Client: The target is a DUF86 domain-containing protein from Methanomicrobiales. Where does my nanobody sit on it?

Target: MSEKRDLRIFLTDILNATDKIIRYNQEKDSSQNVSTDKDLEAIIYNLLVLGEATRSIPEDFREEHPEIPWKRMVGMRDKLIHQYWGMQQVTIWNTITRDIPDLREKIRKIIDNYSDRE

Starting nanobody: QVQLQESGGGLVMTGGSLRLSCAVSGRTSSIFAMAWFRQAPGKEREFVSGMFWKVGVTYSADSVKDRFTISRDKTKNTVYLQMNSLKPEDTAVYYCAAMDSSGLSNNNFEGRFGYWGQGTQVTVSS

Structure prediction before any mutation:
Amino acid sequence: MSEKRDLRIFLTDILNATDKIIRYNQEKDSSQNVSTDKDLEAIIYNLLVLGEATRSIPEDFREEHPEIPWKRMVGMRDKLIHQYWGMQQVTIWNTITRDIPDLREKIRKIIDNYSDRE
Amino acid sequence: QVQLQESGGGLVMTGGSLRLSCAVSGRTSSIFAMAWFRQAPGKEREFVSGMFWKVGVTYSADSVKDRFTISRDKTKNTVYLQMNSLKPEDTAVYYCAAMDSSGLSNNNFEGRFGYWGQGTQVTVSS
């Protein structure tokens, strides 16, 4: 029960982070590539939170859910860290617009299954 | 609004270790990232190691990644740089630096860091 509760917490953290990223991106004027510093900070912060929560998911669970792109999620975190500290342009557009919405729906379905079992 | 004070520098033999400290005060809740930089005589200041403040994720430059570790004490507003297996080429003034979200829009990486300490000298003798 406590391991199953812990997993649900991590999955909820992932879902919440994806929701925040999508919301911040939708609230921005599409004509502005460099929007407010706080919006960019919030997106970067939630991408990092997402990556850390993903690393906390047990391998057994990852094997049960091959529909979740676990390697890509780790890759997104690693790429962000390397680009930021490596003094490169941070490239997160495709992540925000394509990968994150897809991930959100997949995680939501998994969480709904846990609610049905209770 | 953020003040930084380094300490722990000094003279050390090749192969030795040293731990630098950076006392952080002021509006620490506004910090997005912290970093250590260094500047050797006649050279440009360079990035050494950094940390995303709230999540604690770290990154170190390739030249030091196996020897230097950035960390923080969560109960204190103190950032550390543990330096092991020191070499003469590590001789430099080491600076602690911090950035808030306003630095994220700056395309100059060093310029993102709006708060700097005074520096602490590290000298590695052969």

Consultant: On a largely helical surface and an adjoining loop. Structures and outcomes here are all computed, with no laboratory measurement behind them. Numbering runs sequentially along each chain, not by an antibody scheme.

Client: Each round mutates the running best nanobody. In CDR2, phenylalanine 52 lies against target Leu48, Tyr84 and Trp85. Does phenylalanine 52 to tyrosine improve binding, or is it a liability?

Consultant: It's a predicted liability, with no reliable pose. The added hydroxyl may suit those hydrophobic surroundings poorly.

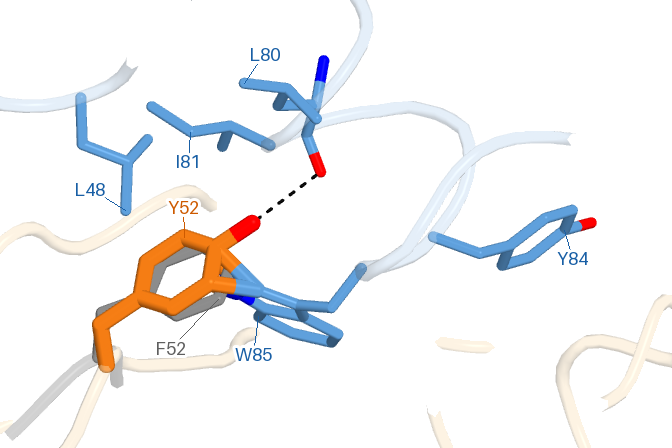
Phenylalanine 52 to tyrosine near target Leu48, Tyr84 and Trp85, with the old side chain gray, the new orange and target residues blue. These views use one predicted model apiece and draw its polar contacts as dashes; the description keeps to bonds found in a majority of the models.

Client: Take phenylalanine 52 to alanine, serine 102 to glycine and serine 105 to asparagine. Both CDR3 serines graze target Asp37. Would binding suffer?

Consultant: Yes, predicted binding suffers badly, and the pose is uncertain. Losing the aromatic ring could leave a hollow, but these mutations can't be judged separately.

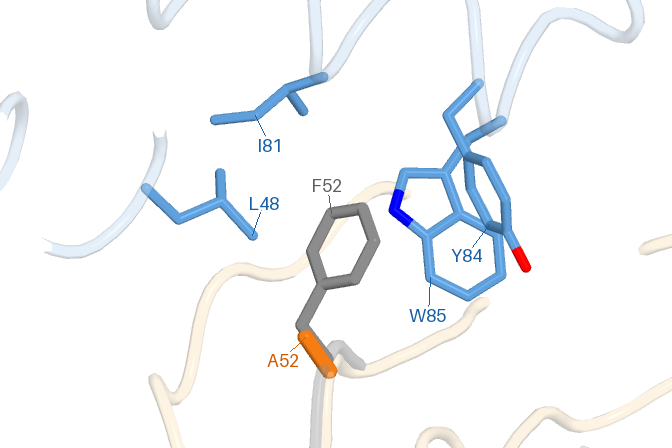
Phenylalanine 52 to alanine, overlaid on the earlier pose, with target Leu48, Ile81, Tyr84 and Trp85.

Client: CDR1's Phe32 contacts target Glu41, Ile44 and Tyr84, while CDR2's Met51 brushes target Trp85. Do phenylalanine 32 to tyrosine, methionine 51 to valine and serine 102 to histidine tighten or loosen the complex?

Consultant: They loosen the modelled complex. With no dependable pose, contacts can't tell us which is responsible.

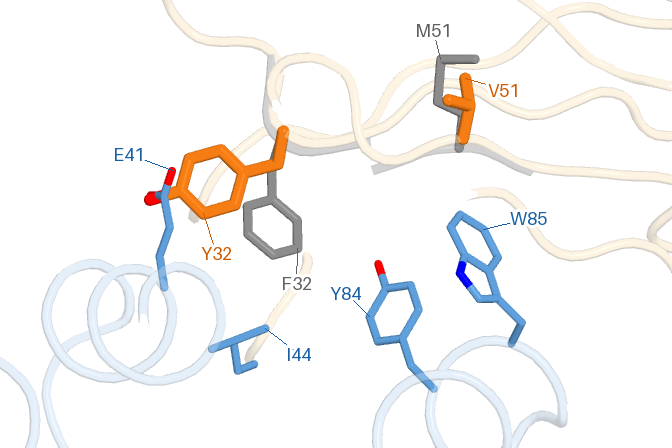
Phenylalanine 32 to tyrosine and methionine 51 to valine, overlaid on the earlier pose, with target Glu41, Ile44, Tyr84 and Trp85.

Client: Val57, in CDR2, touches target Glu52 and Ile81. How does valine 57 to arginine alter recognition?

Consultant: Predicted recognition worsens. Arginine still touches Ile81 and forms a salt bridge with Glu52, but approaches target Arg77. Repulsion between the positive charges may outweigh the bridge.

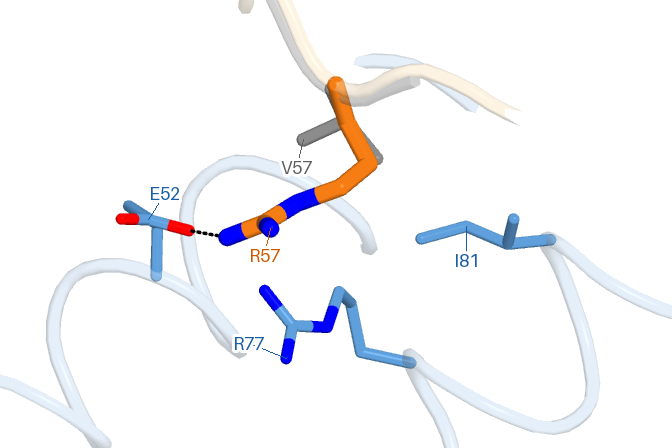
Valine 57 to arginine, with target Glu52, Arg77 and Ile81.

Client: Is valine 57 to isoleucine an improvement or a liability?

Consultant: Neither; it's predicted to be neutral. Isoleucine keeps target Ile81 and trades Glu52 for Leu48 and Arg77, apparently an even exchange.

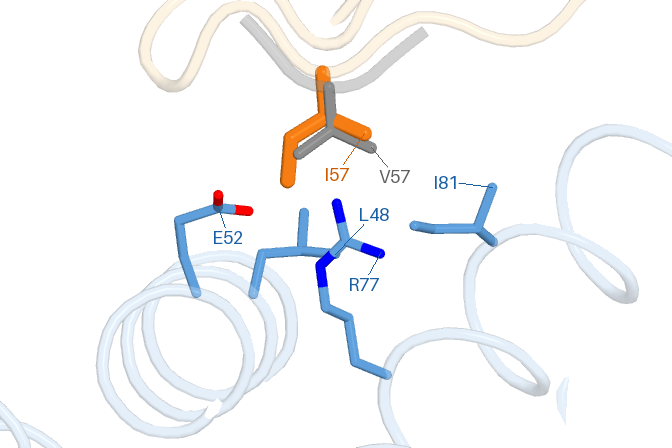
Valine 57 to isoleucine, with target Leu48, Glu52, Arg77 and Ile81.

Client: CDR2's Lys54 rests on target Tyr45. With lysine 54 to arginine, valine 57 to isoleucine and serine 105 to leucine, would binding suffer?

Consultant: No, predicted binding improves, and this becomes the running best. Arg54 stays on Tyr45, Ile57 meets target Leu48, Glu52 and Ile81, and Leu105 settles against target Asp37. Larger side chains may fill the interface better. Since Ile57 alone is neutral, the gain probably needs at least one of the others.

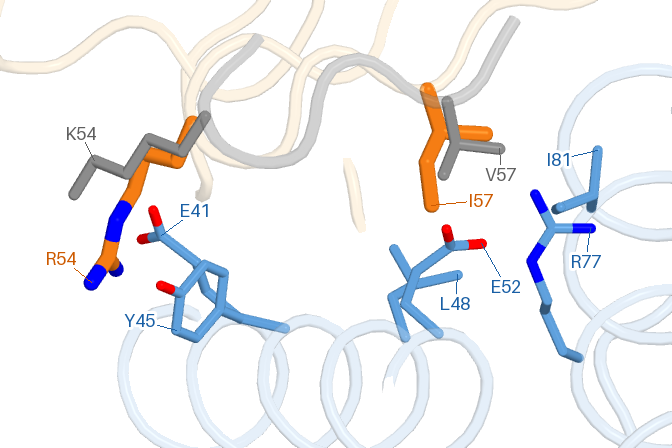
Valine 57 to isoleucine and lysine 54 to arginine, with target residues including Tyr45, Leu48, Glu52 and Ile81.

Client: In CDR2, Val55 contacts target Tyr45 and Leu48, and Tyr59 target Ile81, His82 and Trp85. CDR3's Phe109 meets target Trp85 and Met87. Do valine 55 to proline, tyrosine 59 to phenylalanine and phenylalanine 109 to leucine tighten or loosen things?

Consultant: The modelled complex loosens. All three keep their partners, and binder Arg112 gains target Tyr84, so the contacts don't explain the decline.

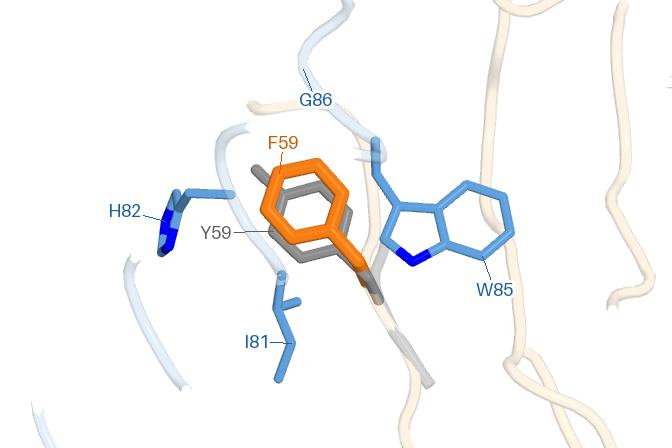
Tyrosine 59 to phenylalanine, with target Ile81, His82, Trp85 and Gly86.

Client: CDR2's Gly50 skims target Trp85, and CDR3's Phe113 leans on it. How do phenylalanine 32 to leucine, glycine 50 to lysine and phenylalanine 113 to leucine alter recognition?

Consultant: Predicted recognition worsens sharply, leaving no trustworthy pose. Two lost rings or a charge crowded against Trp85 could each contribute.

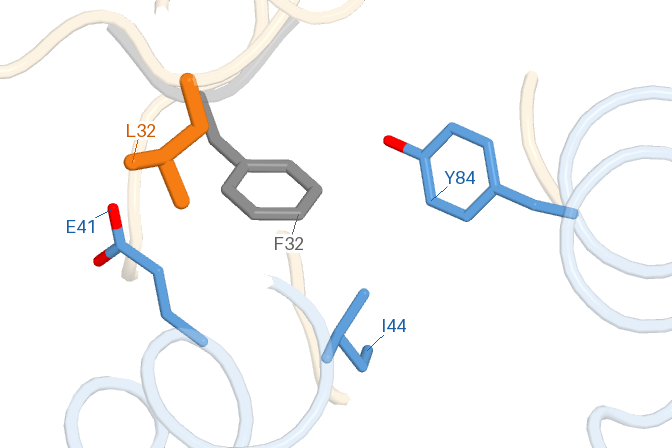
Phenylalanine 32 to leucine, overlaid on the earlier pose, with target Glu41, Ile44 and Tyr84.

Client: CDR3's Ser101 touches target Asp37 and hydrogen-bonds to target Glu41. Does serine 101 to tyrosine help or hurt?

Consultant: It's predicted to hurt. Tyrosine touches Glu41 but loses the hydrogen bond and Asp37. Binder Phe32 also leaves target Ile44, and binder Ile57 leaves target Glu52, suggesting the bulky ring shifts the fit.

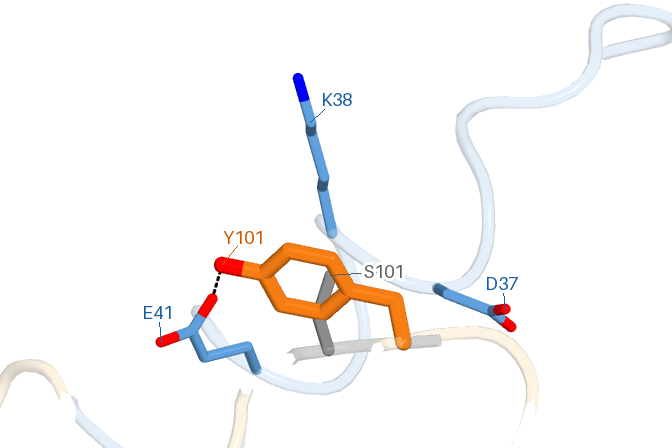
Serine 101 to tyrosine, with target Asp37, Lys38 and Glu41.

Client: With only glycine 50 to phenylalanine, beside target Trp85, would binding suffer?

Consultant: Yes, severely in the prediction, and no convincing pose emerges. Together with the lysine variant, this suggests there's little room for a side chain.

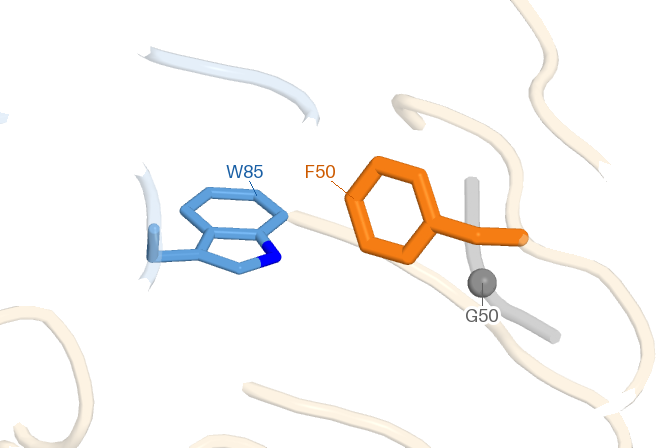
Glycine 50 to phenylalanine, with target Trp85.

Client: Does valine 55 to leucine, over target Tyr45 and Leu48, tighten or loosen the complex?

Consultant: Neither; modelled binding is about unchanged. Leucine keeps both partners and adds target Val49, so extra bulk seems tolerated but unrewarded. Val55 stays.

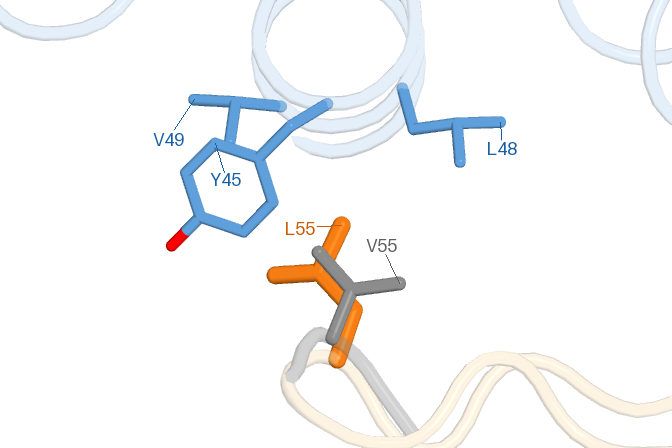
Valine 55 to leucine, with target Tyr45, Leu48 and Val49.

Client: How does phenylalanine 52 to tyrosine alter recognition in the current running best?

Consultant: Predicted recognition worsens here too. Tyrosine retains target Leu48, Tyr84 and Trp85, so lost contacts don't account for it. Burying a hydroxyl without a partner is a plausible cost.

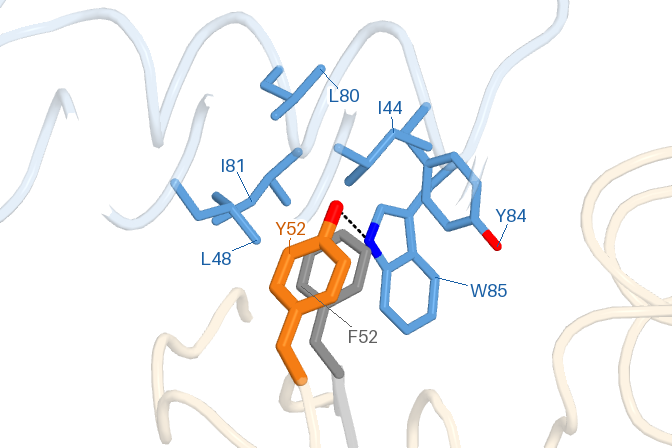
Phenylalanine 52 to tyrosine, with target residues including Leu48, Leu80, Tyr84 and Trp85.

Client: And phenylalanine 32 to tyrosine alone, against target Glu41, Ile44 and Tyr84: improvement or liability?

Consultant: A predicted liability. The ring keeps Glu41 but swaps Ile44 and Tyr84 for target Tyr45. Binder Ile57 gains target Arg77, while binder Ser101 loses target Asp37 and Glu41, hydrogen bond included. The hydroxyl probably pushes the ring out of its niche.

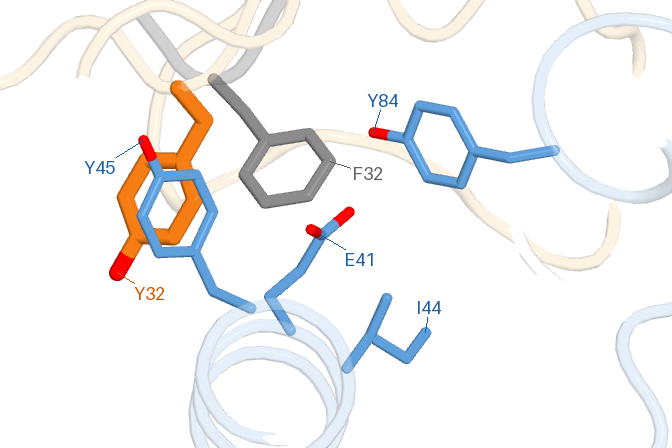
Phenylalanine 32 to tyrosine, with target Glu41, Ile44, Tyr45 and Tyr84.

Client: CDR3's Glu110 makes no lasting target contact. Would binding suffer with glutamate 110 to leucine?

Consultant: No, it's expected to hold steady. Leucine also stays clear of the target, which probably explains that, though binder Leu104 picks up target Ile44. Glu110 stays.

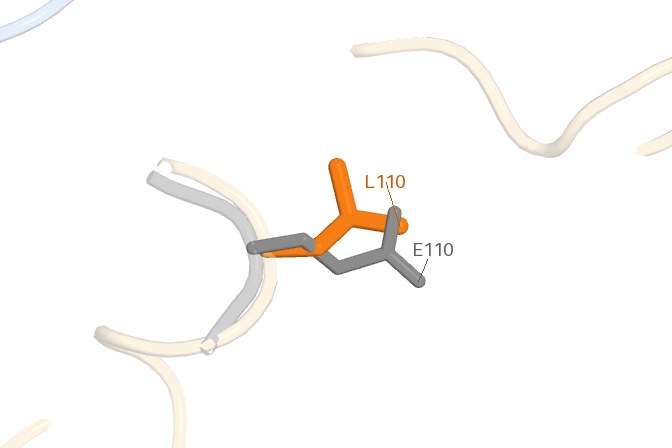
Glutamate 110 to leucine, with no target residue close enough to draw.

Client: CDR3's Met99 lies against target Tyr84. Does methionine 99 to proline tighten or loosen the complex?

Consultant: It tightens the modelled complex greatly, giving a new running best. Proline only grazes Tyr84, but binder Ala35 gains target Trp85, and binder Phe52 gains target Ile81. Binder Leu105 moves from target Asp37 to Ile44, while binder Ser101 loses its packing against target Glu41. Proline restricts the backbone, so it may set CDR3 in a shape that lets other residues fit better.

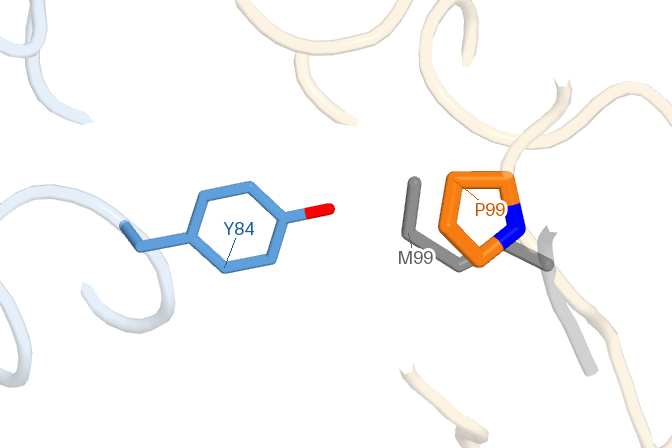
Methionine 99 to proline, with target Tyr84.

Client: Which design is best overall?

Consultant: That one, carrying Arg54, Ile57, Pro99 and Leu105. Its predicted binding is far better than the start's, though confidence in the interface is moderate.

Final nanobody: QVQLQESGGGLVMTGGSLRLSCAVSGRTSSIFAMAWFRQAPGKEREFVSGMFWRVGITYSADSVKDRFTISRDKTKNTVYLQMNSLKPEDTAVYYCAAPDSSGLLNNNFEGRFGYWGQGTQVTVSS

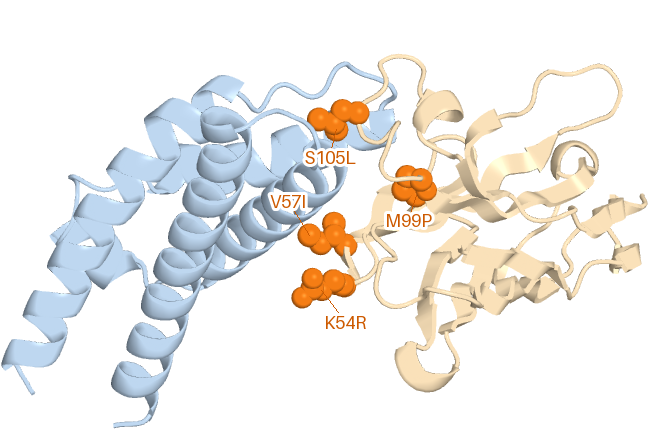
The final complex, with the target pale blue, the binder pale orange and the mutated side chains as orange spheres.

Client: So what does this target want from a binder?

Consultant: The predictions favor a hydrophobic cradle around target Tyr84 and Trp85. Binder Phe32 and Phe52 do better than tyrosines there, with Ala33, Ala35, Phe47, Tyr59 and Phe109 also surrounding Trp85. Aliphatic side chains at binder positions 55 and 57 suit the patch around target Leu48, and Leu104 and Leu105 cover target Leu40. At the rim, binder Arg54 hydrogen-bonds to target Tyr45, Ser102's backbone to target Asp37, and Arg112 to the backbone of target Tyr84 and Gln88, though none of these bonds is tested alone.

In the binder, the predictions also favor proline at 99, glycine at 50 and a small residue at 101. They argue against hydroxyls on rings 32 and 52, bulk at 50 or 101, and a positive charge at 57 beside target Arg77.